Q: The target is a response regulator from Fulvivirga, possibly a single domain of it: MTLDVIDKKSLKVVLIDDDDISSFIYRKIIEKSGVRSDHVKTFLKGEDGLNYLSNILSDTEEFPDLILLDINMPVMDGWGFLEAYGEKIWPNLEKRVVLCMLSSSVYQEDIKRAYSFTHVNDYVSKPLTTNTLEKLLAKHFGD

The starting nanobody, numbered sequentially along its chain, is: EVQLVESGGGLVQAGGSLRLSCVASGISRISFIMAWYRQPPGNERDWVATIVDDLILYADSVKGRFTVSRDNAKNTLYLQMNSLEPEDTATYYCWDKFRRIWGQGTLVTVSS

The predicted pose of the binder on its target:
Amino acid sequence: MTLDVIDKKSLKVVLIDDDDISSFIYRKIIEKSGVRSDHVKTFLKGEDGLNYLSNILSDTEEFPDLILLDINMPVMDGWGFLEAYGEKIWPNLEKRVVLCMLSSSVYQEDIKRAYSFTHVNDYVSKPLTTNTLEKLLAKHFGD
Amino acid sequence: EVQLVESGGGLVQAGGSLRLSCVASGISRISFIMAWYRQPPGNERDWVATIVDDLILYADSVKGRFTVSRDNAKNTLYLQMNSLEPEDTATYYCWDKFRRIWGQGTLVTVSS
């Protein structure tokens, strides 16, 4: 690693996952990695996450550096979120934002679909673990 | 200043081949995650391929005909296009997904 280590206390993270038990566990994993607890926002519904991001779009300091997006959610699934994000947020985005899909699926077609979006940066198997989060952070914010 | 510059486009007859290059300047190496997109005249930009580390993914419409490769020593991403069809006519763009940088595009015209 030849770049300065990203100050994890400055990272802002949004987690969108409809399972409240998973959301609680993943929040704890994120905080344990060094992200401040007040820098982690969680949403159980894709639409609520999308509305939040739309409302803070012009606030570069508050806008997340990392979005963790579950694919399988009721009403607005992860694919629907990606479409709406691409229409409403992505064209006006003023900072680099890492969008990472969380999925139980290892099917190549799902991975291919995710990476066909310009704004998808990673695809991680659920469950999110301490090890996989540390690798994700190092890959996108470490070097 | 970081820039991506595509080249290698041109006019080619159906069944022909072209190799596109995307050269990165202002950085020491191209990103681990890059993509090719194309925009047919009067249409939206369509996904062609994504390379992420060693994984390369292709749109169904080009799979088997197009090949992505990279040369880290030359800071260059390539798109080898074989068995070209008139439907492949488009401006081709490389996309650095890590840095969020588009190239300027290179026009490919496939005549019947």
């Amino acid at each position: 690693m030849t770049l300065d280590v990203i100050d994890k206390k400055s990272l802002k993270v949004v987690l969108i996952d409809d399972d409240d038990i998973s959301s609680f566990i993943y929040r704890k994993i994120i905080e344990k990695s060094g992200v401040r607890s007040d820098h982690v926002k969680t949403f159980l519904k894709g639409e609520d996450g999308l509305n939040y991001l739309s409302n803070i779009l012009s606030d570069t300091e508050e806008f997340p550096d990392l979005i963790l997006l579950d694919i399988n959610m009721p009403v607005m699934d992860g694919w629907g979120f990606l479409e709406a994000y691409g229409e409403k947020i992505w064209p006006n985005l003023e900072k680099r934002v890492v969008l990472c899909m969380l999925s139980s699926s290892v099917y190549q077609e799902d991975i291919k679909r995710a990476y066909s979006f310009t704004h998808v940066n990673d695809y991680v198997s659920k469950p999110l673990t301490t090890n996989t989060l540390e690798k994700l952070l190092a890959k996108h914010f470490g070097d | 200043e970081v820039q991506l510059v595509e080249s290698g486009g041109g006019l080619v007859q159906a069944g022909g081949s072209l190799r596109l290059s995307c050269v990165a300047s202002g950085i020491s190496r191209i990103s681990f995650i890059m993509a090719w997109y194309r925009q047919p005249p009067g249409n939206e930009r369509d996904w062609v391929a994504t390379i992420v580390d060693d994984l390369i993914l292709y749109a169904d419409s080009v799979k088997g005909r197009f090949t992505v490769s990279r040369d880290n020593a030359k800071n260059t991403l390539y798109l080898q296009m074989n068995s070209l069809e008139p439907e492949d006519t488009a401006t081709y763009y490389c996309w650095d997904k890590f840095r969020r940088i588009w190239g300027q595009g290179t026009l490919v015209t496939v005549s019947s």

A: All structures and binding effects here are computed predictions, not measurements.

Q: The first mutant is W95Y. In the binder's CDR3, Trp95 lies against the target's Trp90 and Thr118 and hydrogen-bonds to the Thr118 backbone. What is the expected outcome relative to the starting design?

A: Binding likely improves, making this the incumbent. Tyr95 keeps both interactions with Thr118 but leaves Trp90, whose backbone gains a hydrogen bond from the binder's Arg100. The smaller ring may let this region settle better.

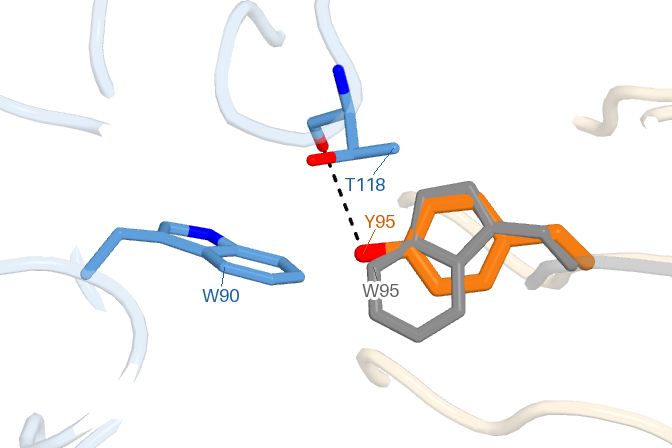
W95Y near the target's Trp90 and Thr118, with the old side chain gray, the new one orange and target residues blue. Here and below, any dashes link polar atoms that lie close in one sampled model; a bond that most other predictions lack is treated as absent in the text.

Q: Does the binder attach better after K97Y? Its CDR3 Lys97 hydrogen-bonds to the backbone of the target's Phe117 and Val120, and through its own backbone to Asn121.

A: No, it is predicted to attach far less well, and no reliable binding arrangement emerges. Lysine's slender chain can deliver a charged tip to backbone carbonyls, which a bulky ring probably cannot imitate.

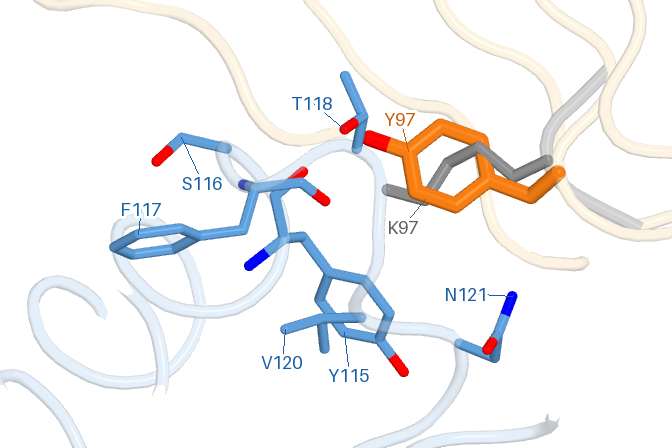
K97Y laid onto the earlier design's pose, beside target residues Tyr115 to Thr118, Val120 and Asn121.

Q: Would binding be better or worse after T50I? Thr50, in CDR2, rests against the target's Tyr115 and hydrogen-bonds to its backbone.

A: Far worse, by prediction, with the binder's placement uncertain. Isoleucine is larger and has no hydroxyl, so it may crowd the site while giving up the hydrogen bond.

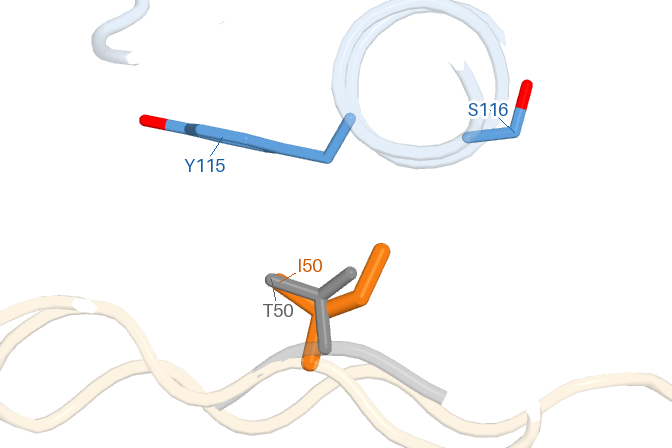
T50I near the target's Tyr115 and Ser116.

Q: What is expected of Y95D, which replaces the tyrosine that touches and hydrogen-bonds to the target's Thr118?

A: Binding is likely severely impaired, and no dependable complex emerges. Aspartate is probably too short to stand in for either aromatic residue, and its charge would be costly to bury.

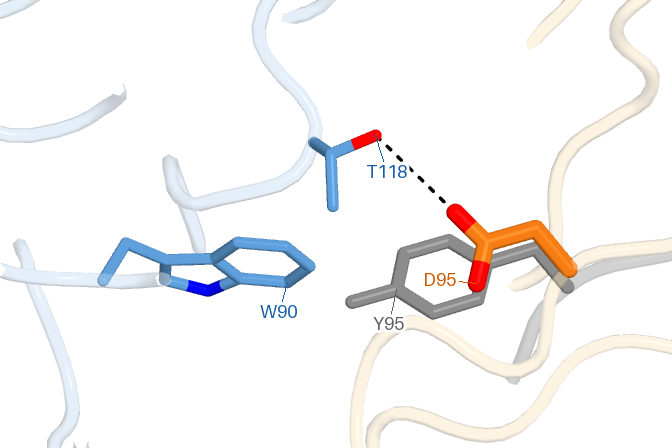
Y95D near the target's Trp90 and Thr118.

Q: K97N also replaces the lysine that bonds to the target's Phe117, Val120 and Asn121. Does the binder attach better?

A: No, the prediction is weaker attachment. Asn97 hydrogen-bonds to Asn121 and the backbone of Thr118 and Val120, but loses Phe117. A short, neutral donor seems only a partial substitute for lysine's reach and charge.

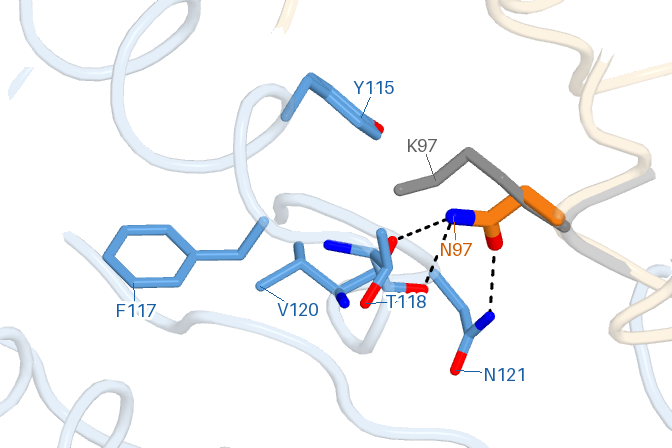
K97N among the target's Tyr115, Phe117, Thr118, Val120 and Asn121.

Q: In CDR1, Phe32 leans on the target's Lys139 and His140. Better or worse after F32N?

A: Much worse, as modelled. Asn32 makes no lasting contact. Elsewhere, the binder's Asp53 forms a salt bridge with Lys139, while its Lys63 approaches the like-charged target Lys112. Losing the ring's broad nonpolar surface is the likely cost.

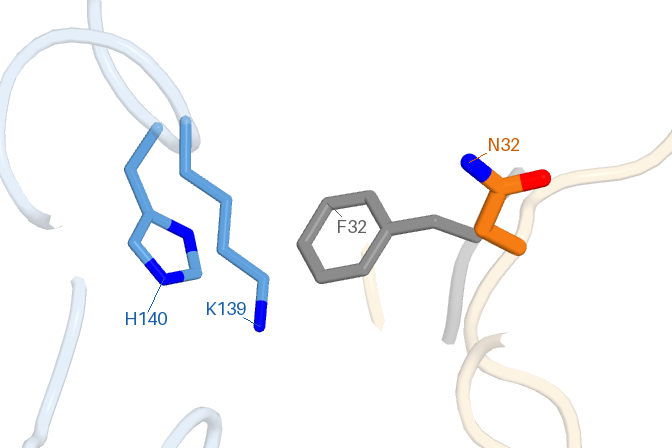
F32N near the target's Lys139 and His140.

Q: Next door, Ile33 fits against the target's Tyr115 and Asn121. What is the forecast for I33V?

A: Binding is likely greatly impaired. Val33 loses Tyr115 and only grazes Asn121. Valine is just one carbon smaller, which suggests that the fit depends on isoleucine's full length.

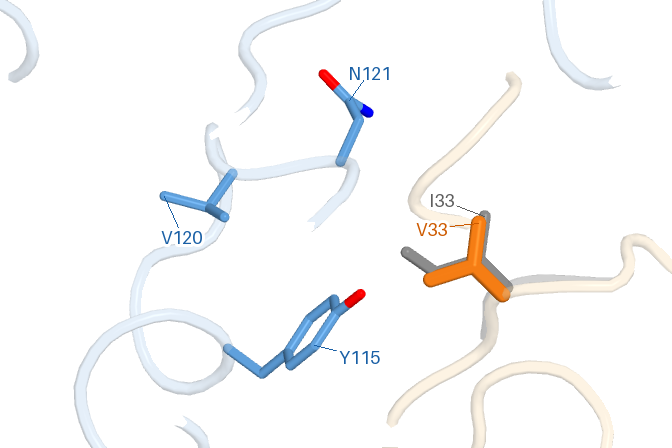
I33V near the target's Tyr115, Val120 and Asn121.

Q: CDR3's Phe98 sits against the target's Arg96 and His140. Does F98R make the binder attach better?

A: Yes, it is predicted to, and the edit joins W95Y in the incumbent. Arg98 hydrogen-bonds to the backbone of the target's Gly142, and through its own backbone to Arg96. These bonds may outweigh having like charges close together.

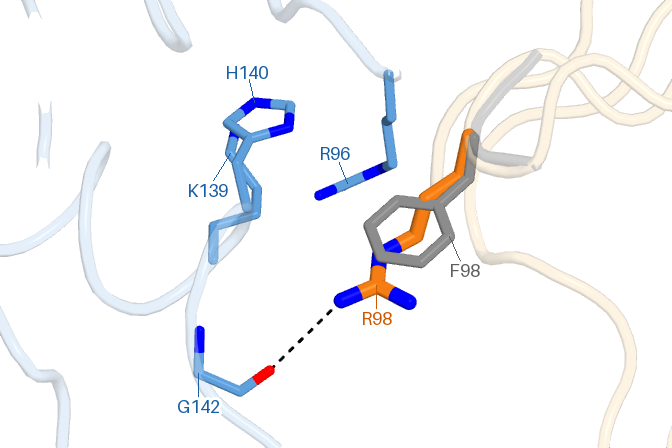
F98R near the target's Arg96, Lys139, His140 and Gly142.

Q: Would F32E, replacing the ring that rests on the target's Lys139 and His140, bind better or worse?

A: Worse, apparently, in the prediction. Glu32 finds no stable partner, even with a lysine nearby. As with asparagine, a polar group seems unable to replace the ring's packing.

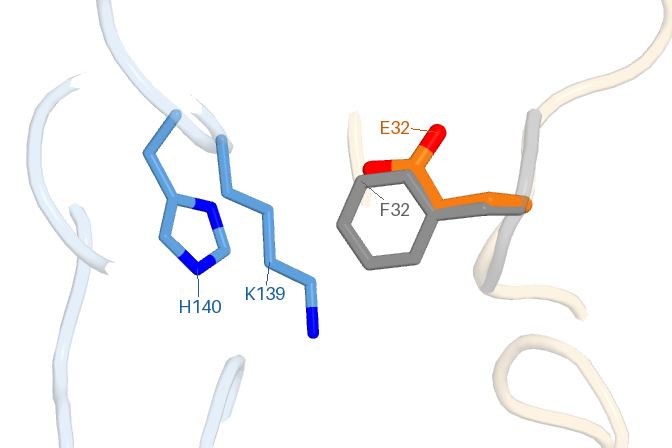
F32E near the target's Lys139 and His140.

Q: Val52, in CDR2, touches the target's Tyr115. What is the expected effect of V52D?

A: Binding likely improves, and the incumbent becomes W95Y/F98R/V52D. Asp52 stays against Tyr115, hydrogen-bonds to it and forms a salt bridge with Lys139. The binder's Leu55 now touches Tyr115 and its Lys97 bonds to that residue's backbone, though Arg98 loses its backbone bond to Arg96. The gains plausibly outweigh that loss and any repulsion from the target's nearby Asp122.

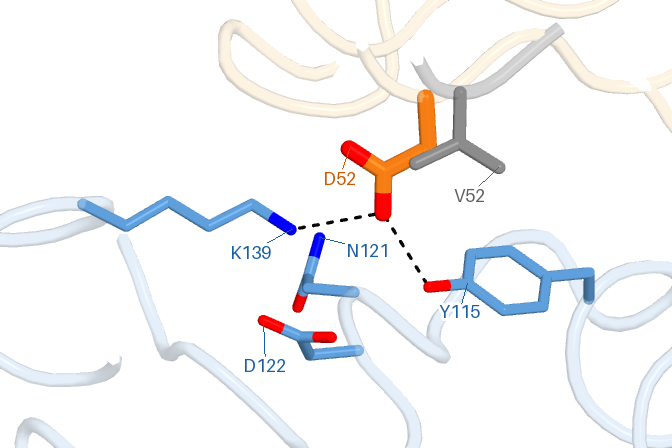
V52D among the target's Tyr115, Asn121, Asp122 and Lys139.

Q: CDR1's Arg29 has no persistent contact with the target. Does the binder attach better after R29N?

A: No, about as before by prediction, so the incumbent stays. Asn29 is equally unengaged, which probably explains the indifference.

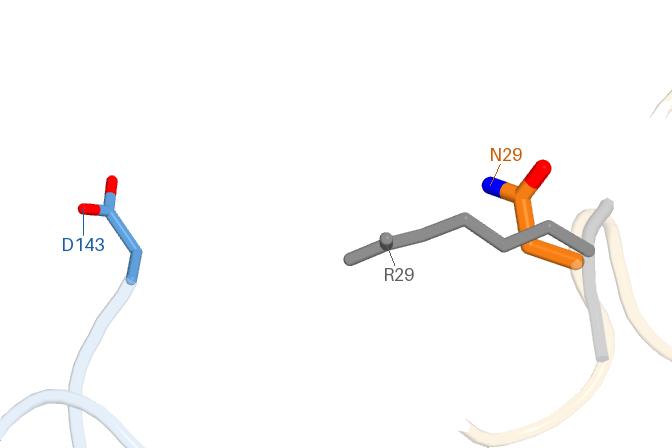
R29N shown with the target's Asp143.

Q: Tyr58, in CDR2, only brushes the target's Lys112. Better or worse after Y58D?

A: Neither; predicted binding is similar, and the edit is not kept. Asp58 hydrogen-bonds to Lys112 through its own backbone but forms no salt bridge, so its charge seems to add little.

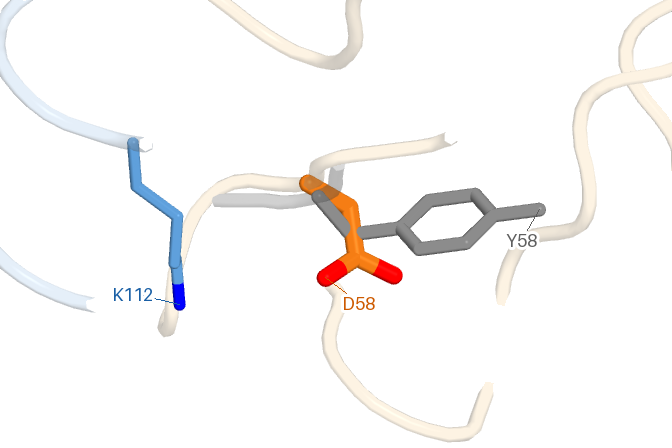
Y58D near the target's Lys112.

Q: CDR3's Arg100 lies against the target's Trp90 and hydrogen-bonds to the backbone of Trp90 and Leu93. What is expected from R100W?

A: Binding is likely impaired. Trp100 spreads across the target's Trp90, Leu93, Lys95, Arg96 and Val97 but loses the hydrogen bonds. Wider contact apparently does not make up for leaving those carbonyls without arginine's donors.

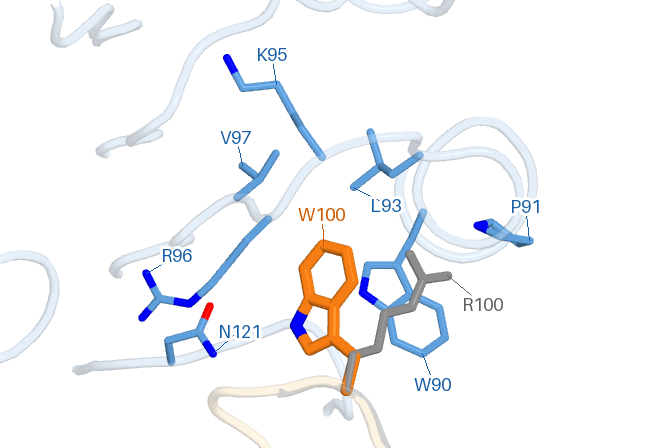
R100W beside target residues including Trp90, Leu93, Lys95, Arg96 and Val97.

Q: Asp53, in CDR2, makes only glancing contact with the target's Lys139. Does D53E improve attachment?

A: No, it is modelled as about the same, and Asp53 stays. Glu53 also just skims Lys139, so the extra length seems to bring nothing.

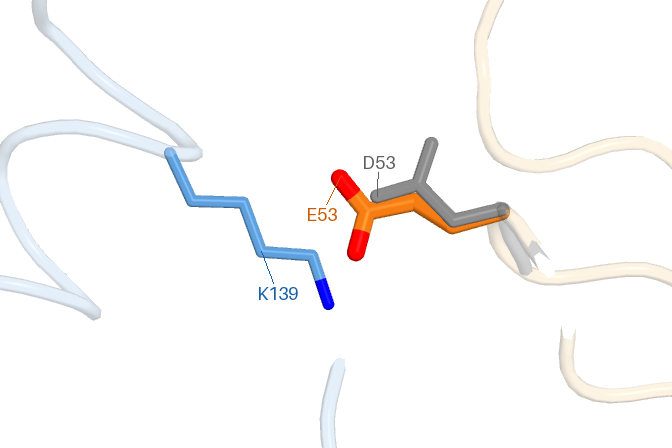
D53E near the target's Lys139.

Q: In the incumbent, Arg98 rests against the target's Arg96 despite their like charges. Better or worse after R98P?

A: Worse, the prediction says. Pro98 scarcely reaches Arg96 or Asn121. The binder's Lys97 gains contact with Thr118 but loses its backbone bond to Asn121. Proline removes the repulsion, yet it gives up packing and may bend the loop unfavorably.

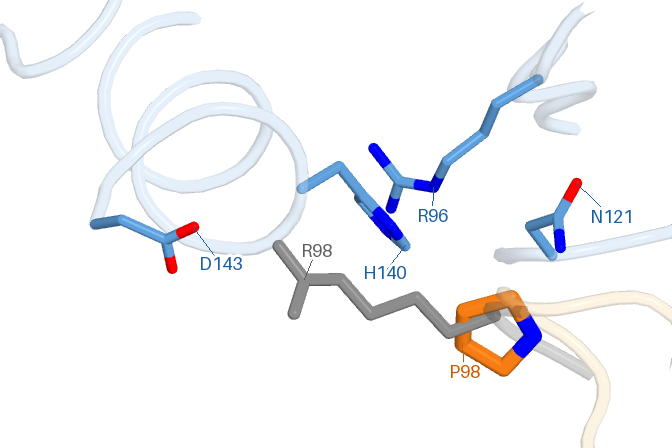
R98P near the target's Arg96, Asn121, His140 and Asp143.

Q: What is the expected outcome of T50K, replacing the threonine that touches the target's Tyr115 and bonds to its backbone?

A: Binding is likely heavily impaired, with no trustworthy placement on the target. Lysine can donate hydrogen bonds, but a long, charged chain probably cannot fit where threonine does.

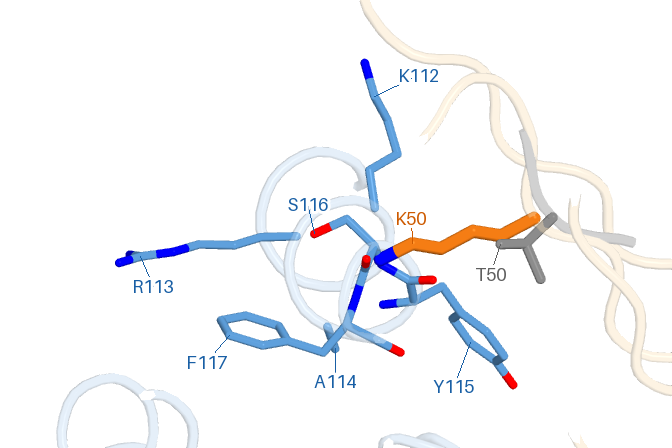
T50K laid onto the earlier design's pose, beside target residues Lys112 to Phe117.

Q: Does the binder attach better when that threonine against Tyr115 is changed by T50M?

A: No, it is predicted to attach less well. Met50 still touches Tyr115 but makes no hydrogen bond, and the binder's Asp52 loses both its bond and its packing with Tyr115. Flexible methionine may fit more easily than isoleucine or lysine, while still disturbing its neighbor.

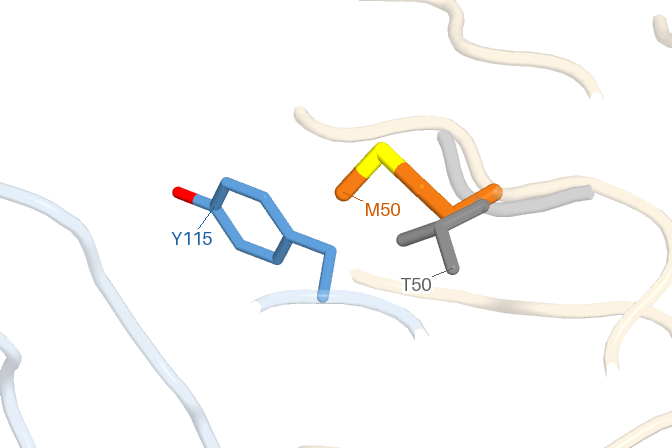
T50M near the target's Tyr115.

Q: Which design is best overall?

A: The incumbent, W95Y/F98R/V52D, is predicted to bind far better than the start, and its interface is modelled with confidence: EVQLVESGGGLVQAGGSLRLSCVASGISRISFIMAWYRQPPGNERDWVATIDDDLILYADSVKGRFTVSRDNAKNTLYLQMNSLEPEDTATYYCYDKRRRIWGQGTLVTVSS

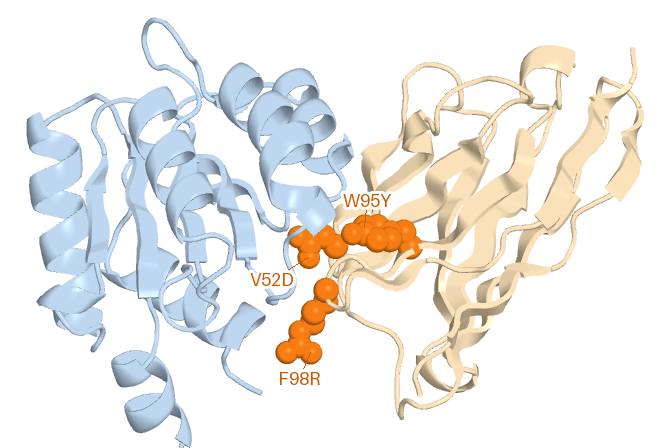
The whole final complex, with the target pale blue, the binder pale orange and the side chains that differ from the start as orange spheres.

Q: What does this target want from a binder?

A: The predictions favor a close fit around the target's Tyr115: a small hydroxyl-bearing threonine at binder position 50, a full-length isoleucine at 33, and an aspartate at 52 that also reaches Lys139. They favor hydrogen bonds to the target's exposed backbone, made by tyrosine at 95 and the long, positive side chains of Lys97 and Arg100. Position 32 does best with its aromatic ring against Lys139 and His140, and 98 with arginine.

The binder's Tyr37, Trp47, Leu57, Asp60 and Trp102 also make contacts, around the target's Lys112 to Thr118, but are untested. The edits at peripheral positions 29, 53 and 58 make little predicted difference.

The predictions argue against larger residues at 50, shortening 33, polar replacements at 32, aspartate at 95, proline at 98, and trading the donors at 97 or 100 for aromatic bulk or, at 97, a short amide.